Side-chain replacements in a minibinder for a benzoate catabolism regulator

The target is an anaerobic benzoate catabolism transcriptional regulator from Bacillota, possibly a single domain of it: MNKIKALREKLRISIYDIAKVTGLAPSYVSNLEHGRRTNPSLEVMQKISSALGEKVEEVFKLNQEPDKKARMNILK

The starting design is an 84-residue minibinder: SPSSEDKVLEYLQRKLETAEPGQLSPFLPIMEIIYERWKKEFEEEKKKGKHGKHSKKEEKEQEERLKILKEIIKKFEKMEKENQ

Predicted starting complex, target first:
């Protein structure tokens, strides 16, 4: 579902690299990547997406098309 | 054929061209981590000395990739500073 694994592999970085930069626990990042944890906060999604150099909607497959306002399509 | 590092550099250069200003601050630390990792690998290659007929060529390619990555990081820093 999300693109965390695909994008970090493209950059050739690890879950631990993301955890270090974002301040998130490595296990939490792993659980998000594998879909074992769902519904991360906007703040968490922004931290991970920024660490991967991508927009939130690209990493988490949201339907926020070209609108660059901080609107989220997470069924809200 | 391009190395996996060359593909990383291409991806980063594309991000420079398409990134929104002010949205890349946390991405810079990731690029520094990549740089330090590649630098360690380069230093290890140098310490091995000669290990076959291509060691100097590989060493030079690694050094050139480090220079390119550093230039990309500088451009990101400049772009972020100018748009703050």
């Amino acid at each position: 579902m999300n693109k965390i694994k695909a994008l970090r592999e493209k950059l050739r970085i690890s879950i631990y690299d993301i955890a270090k930069v974002t301040g998130l626990a490595p296990s939490y990042v792993s659980n998000l990547e594998h879909g074992r944890r769902t519904n991360p906060s906007l703040e968490v999604m922004q931290k991970i997406s920024s660490a991967l150099g991508e927009k939130v909607e690209e990493v988490f497959k949201l339907n926020q098309e070209p609108d660059k306002k901080a609107r989220m399509n997470i069924l809200k | 054929s391009p190395s996996s590092e060359d593909k990383v550099l291409e991806y980063l250069q594309r991000k420079l061209e398409t990134a929104e200003p002010g949205q890349l601050s946390p991405f810079l630390p990731i690029m520094e981590i990549i740089y330090e990792r590649w630098k360690k690998e380069f230093e290890e290659e140098k310490k091995k000395g000669k290990h076959g007929k291509h060691s100097k060529k590989e060493e030079k390619e690694q050094e050139e990739r480090l220079k390119i990555l550093k230039e990309i990081i500088k451009k990101f820093e400049k772009m972020e500073k100018e748009n703050q």

The site on the target combines nonpolar side chains (Leu11, Ile13, Val21, Ala51, Leu52), charged ones (Arg12, Asp17, Glu54, Lys55) and a loop at Gly53. The binder meets it with its first two helices. All structures and outcomes here are computed, and none is measured. Each trial modifies the working design, the best so far, and is compared with it.

1. What does Lys15→Arg + Ile30→Tyr do? Result: Predicted affinity falls sharply, with no reliable binding pose. In the starting design, binder Lys15 hydrogen-bonds to the target's Gly53 backbone and pairs with Glu54, while binder Ile30 rests against Ile13, Asp17, Val21 and Ala51. Tyrosine may be too bulky there, though the arginine could also be responsible.

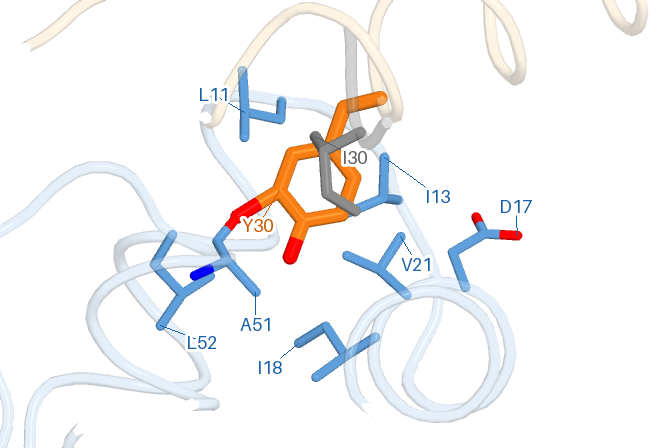
Ile30→Tyr near target Ile13, Val21 and Ala51, with the old side chain gray, the new one orange and target residues blue. In every panel, a dashed line is a polar contact in that particular model; a bond that most other predictions lack is treated as absent in the text.

2. How does Tyr11→Trp + Glu20→Tyr fare? Result: Predicted affinity holds about level, and neither is kept. Tryptophan preserves the old ring's contact with target Leu11 and its hydrogen bond to Glu54, shifting from Lys10 toward Gly53, so a larger ring appears to fit. Binder position 20 loses only a glancing contact with target Lys55.

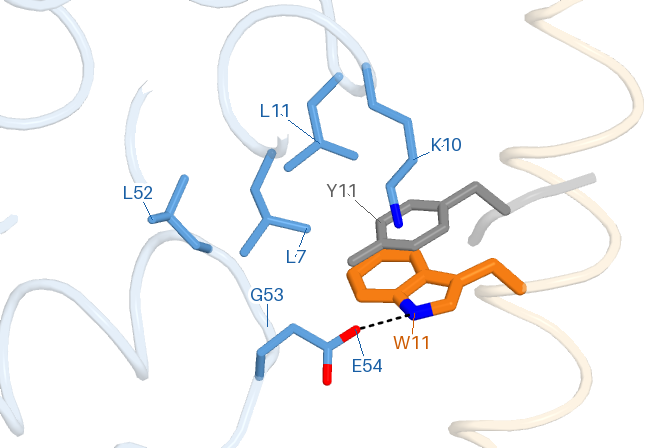
Tyr11→Trp beside target Lys10, Leu11, Gly53 and Glu54.

3. What follows from Pro26→Ala + Phe27→Met? Result: Predicted affinity rises, and both enter the working design. Alanine still meets target Ser50, while methionine keeps Gly53 but gives up phenylalanine's contacts with Leu11 and Leu52. Binder Tyr11 and Gln23 gain hydrogen bonds to the backbone of target Leu52 and Gly53, respectively. A flexible side chain may let that stretch settle closer, but the two replacements cannot be separated.

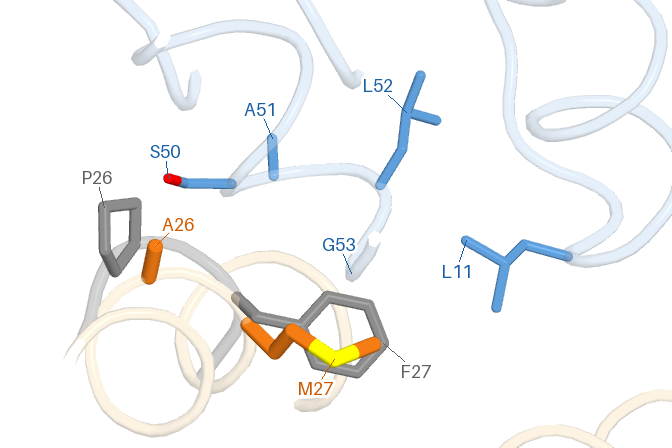
Pro26→Ala + Phe27→Met near target Ser50, Leu52 and Gly53.

4. What about Ile30→Asp + Ile34→Val? Result: The model loses confidence in the pose, and predicted affinity falls steeply. Both binder isoleucines had covered target Ile13. Aspartate would put a charge against nonpolar surface and near target Asp17, while valine shortens the neighboring contact, and either could be costly.

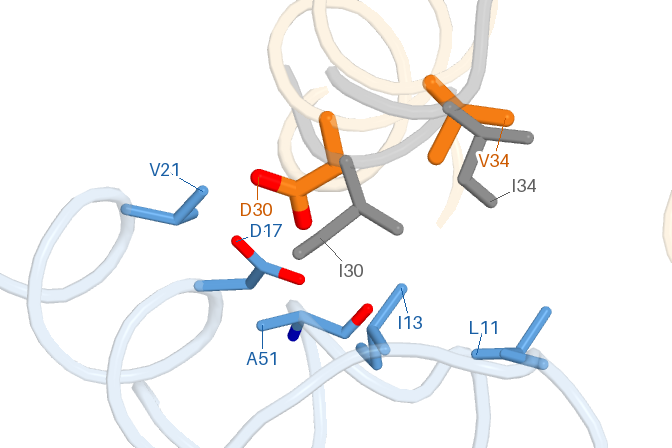
Ile30→Asp + Ile34→Val, overlaid on the earlier pose, near target Ile13, Asp17 and Val21.

5. Where does Glu20→Arg + Arg37→Phe lead? Result: To a large fall in predicted affinity. The working design has salt bridges from binder Glu20 to target Lys55 and from binder Arg37 to target Asp17. Neither new residue makes a lasting contact, so lost charge pairing is the likely cause.

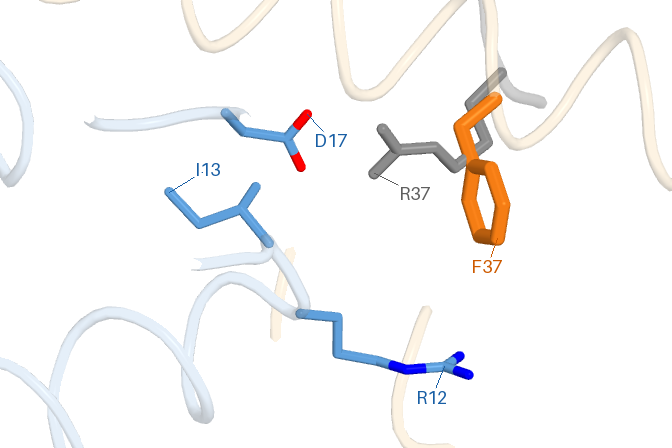
Arg37→Phe near target Arg12, Ile13 and Asp17.

6. What is the effect of Ser4→Pro + Ala26→Pro + Met27→Leu + Pro29→Lys? Result: Predicted affinity rises, and all four carry forward. The restored Pro26 touches target Ala51 as well as Ser50, while Leu27 stays on Gly53 and Lys29 on Val21. Pro4 still leans on target Arg12, without serine's hydrogen bond, and binder Lys15 and Gln23 lose their bonds to the Gly53 backbone. Better packing or a steadier second helix might outweigh these losses, but no single replacement can be credited.

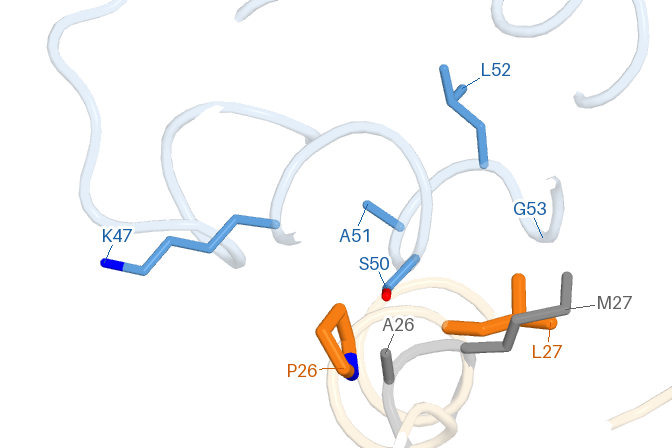
Ala26→Pro and Met27→Leu beside target Ser50, Ala51 and Gly53.

7. How does the design respond to Ile33→Val + Arg37→Lys? Result: Predicted affinity falls, so both are dropped. Valine sits against target Asp17, which isoleucine only grazed, and lysine retains the salt bridge to it. The contacts do not explain the decline, though arginine's broad, forked tip may hold a carboxylate better.

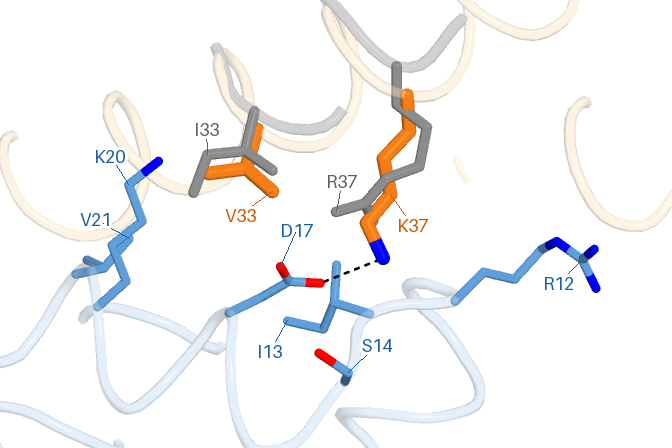
Ile33→Val + Arg37→Lys near target Asp17, Lys20 and Val21.

8. What comes of Glu5→Trp + Lys29→Met? Result: There is little change in predicted affinity, and the working design stands. Tryptophan, like glutamate, merely brushes target Arg12. Methionine lies on target Val21 as lysine did, suggesting that this contact needs no charge.

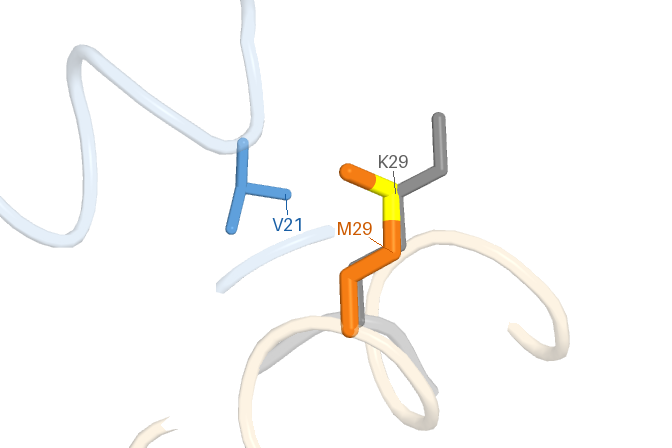
Lys29→Met next to target Val21.

9. What does Leu27→Ala do on its own? Result: Predicted affinity falls a long way. Leucine had packed against target Gly53, whereas alanine only skims Ser50 and Ala51. Glycine leaves its backbone exposed, and covering it apparently takes the reach of leucine, methionine or phenylalanine.

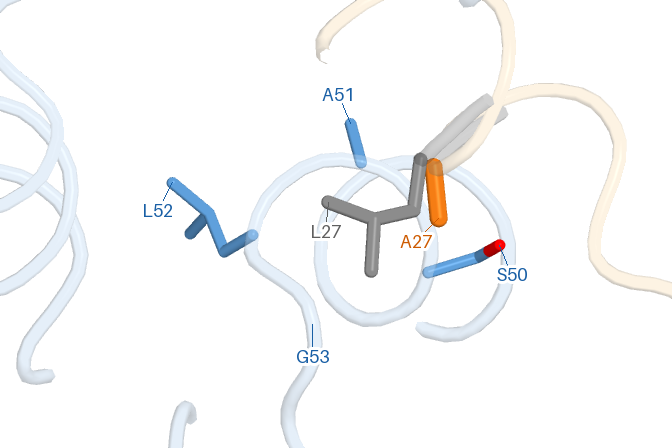
Leu27→Ala near target Ser50, Ala51 and Gly53.

10. What happens with Val8→Glu + Tyr11→Glu + Glu20→Asp + Leu27→Arg? Result: A heavy fall in predicted affinity leaves no trustworthy pose. Binder Val8 and Tyr11 had covered target Leu11, and binder Leu27 had covered Gly53. All three become charged, which probably makes them costly to bury. Aspartate also shortens the partner of target Lys55, so the blame cannot be assigned.

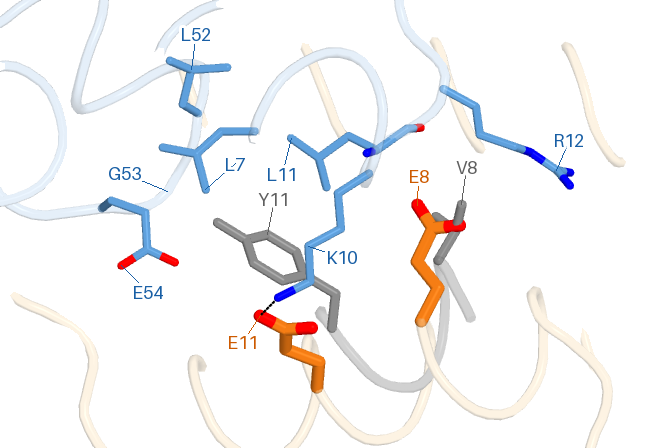
Val8→Glu and Tyr11→Glu near target Leu11, Arg12 and Glu54.

11. How does Lys15→Tyr + Ile33→His turn out? Result: Predicted affinity falls far, and the binder's placement becomes uncertain. Tyrosine cannot reproduce lysine's salt bridge to target Glu54. Binder Ile33 had only light contact with Asp17, Lys20 and Val21, which makes position 15 the more obvious suspect, though histidine may contribute.

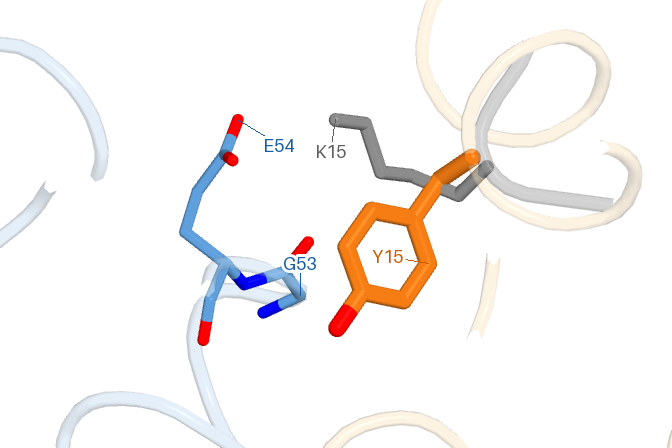
Lys15→Tyr, overlaid on the earlier pose, near target Gly53 and Glu54.

12. What does Met31→Gln change? Result: Predicted affinity rises, and Gln31 joins the working design. Neither residue keeps a contact with the target, so the effect is presumably indirect, perhaps through how the second helix sits. Binder Lys15 regains its hydrogen bond to the target's Gly53 backbone and binder Gln23 settles against Ser50 and Gly53. Similar shifts brought no gain in trial 8, so they are not a full explanation.

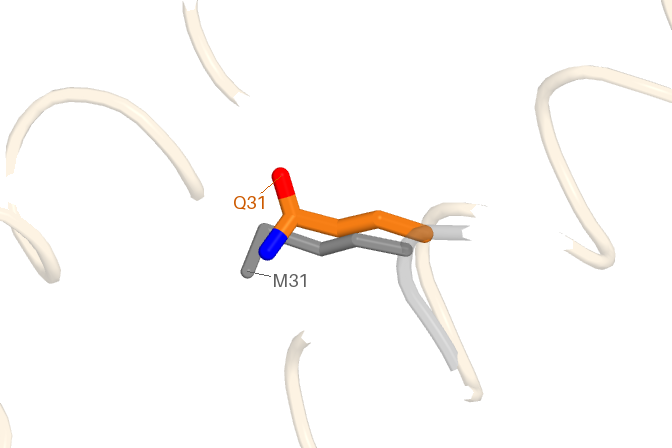
Met31→Gln, with no target residue close enough to be drawn.

13. What about Ile30→Pro + Ile33→Leu? Result: No dependable pose emerges, and predicted affinity falls greatly. Binder Ile30 had spanned target Ile13, Val21 and Ala51, with Ile33 on Asp17. Proline has less reach and can distort a helix, making it a likelier cause than the conservative leucine.

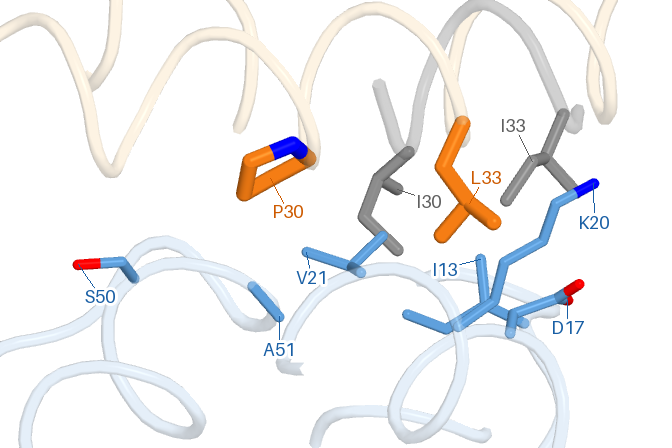
Ile30→Pro + Ile33→Leu near target Ile13, Asp17, Val21 and Ala51.

14. How does Tyr11→Ile compare? Result: Predicted affinity is essentially unchanged, and Tyr11 stays. Isoleucine keeps the packing on target Lys10 and Leu11 but loses the hydrogen bonds to Glu54 and the Leu52 backbone, the latter now bonded by binder Lys15. Nonpolar cover seems to matter more here than the hydroxyl.

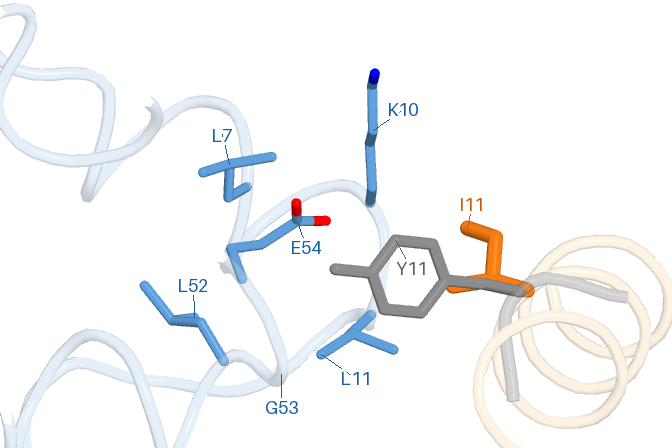
Tyr11→Ile beside target Lys10, Leu11, Leu52 and Glu54.

15. What does Ile30→Met + Glu32→Lys bring? Result: Predicted affinity barely moves, and neither is adopted. Methionine stays on target Ile13 and Val21, exchanging Ala51 for Asp17 and Ile18, so a flexible nonpolar chain appears acceptable. Binder position 32 makes no lasting target contact with either charge.

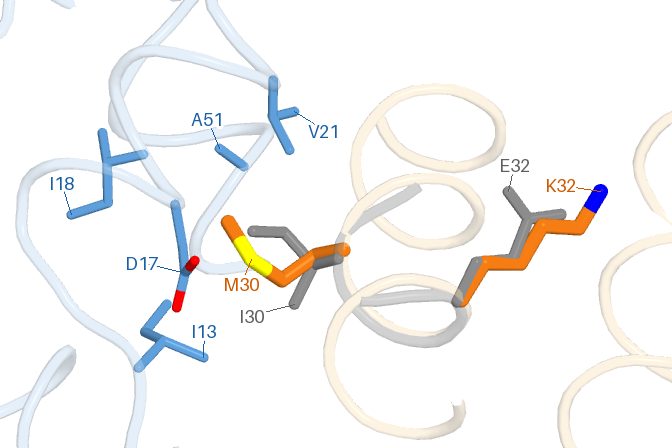
Ile30→Met + Glu32→Lys, with target Ile13, Asp17, Ile18 and Val21.

16. What follows from Gly22→Gln + Lys29→Tyr + Ile33→Ala + Ile34→Thr? Result: Predicted affinity falls sharply, without a convincing pose. Alanine and threonine offer less nonpolar surface where the isoleucines met target Asp17 and Ile13. Glutamine and tyrosine add bulk near target Ser50 and Val21. Any of these could unseat the second helix.

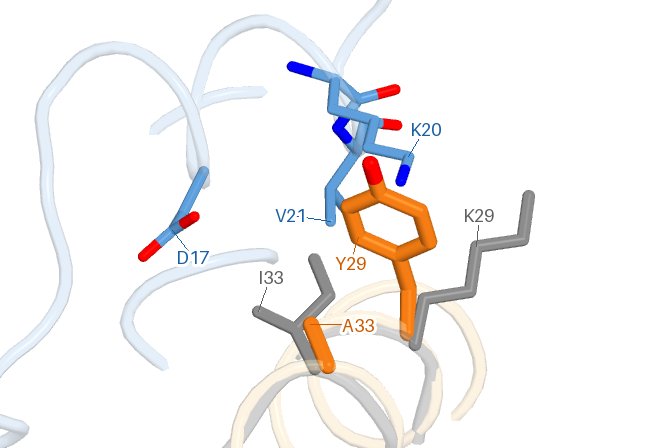
Lys29→Tyr and Ile33→Ala, overlaid on the earlier pose, near target Asp17, Lys20 and Val21.

17. What does Lys29→Ala do? Result: Predicted affinity stays about the same, and Lys29 remains. Alanine still reaches target Val21, suggesting that lysine's long chain and charge add little.

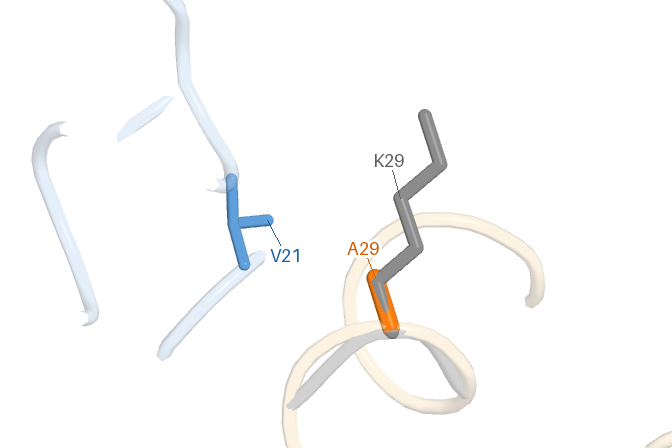
Lys29→Ala next to target Val21.

The best design overall is the one from trial 12: SPSPEDKVLEYLQRKLETAEPGQLSPLLKIQEIIYERWKKEFEEEKKKGKHGKHSKKEEKEQEERLKILKEIIKKFEKMEKENQ

It differs from the start by Ser4→Pro + Phe27→Leu + Pro29→Lys + Met31→Gln. Its predicted affinity is far higher, and its interface is modelled with confidence.

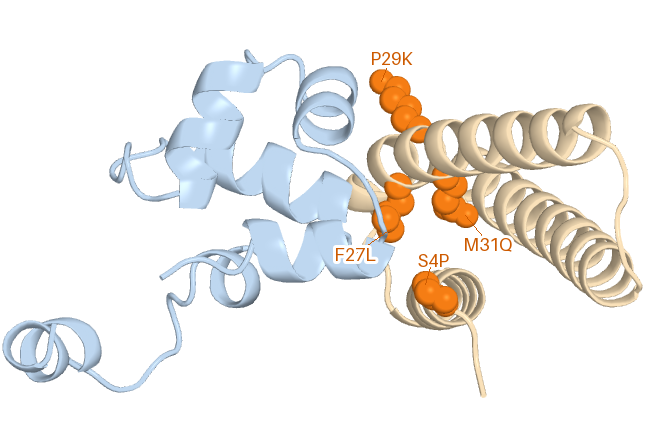
The final complex, with the target pale blue, the binder pale orange and side chains that differ from the start as orange spheres.

For this target, the predictions favor nonpolar cover bordered by matched charges. Binder position 27 needs enough length to reach target Gly53, as leucine or methionine has. Position 30 suits isoleucine or methionine against target Ile13 and Val21, supported by Ile34. Val8 and a sizable side chain at 11 (tyrosine, tryptophan or isoleucine) cover target Leu11. The favored charges are binder Lys15 facing target Glu54 and Arg37 facing Asp17, although neither was changed alone. Position 29 accepts lysine, methionine or alanine, and away from the interface glutamine is preferred to methionine at 31.

The clearest thing to avoid is alanine at 27. Combined replacements also argue, less certainly, against charges at 8, 11 or 27, against tyrosine, aspartate or proline at 30, against shrinking Ile34, and against removing the salt bridges.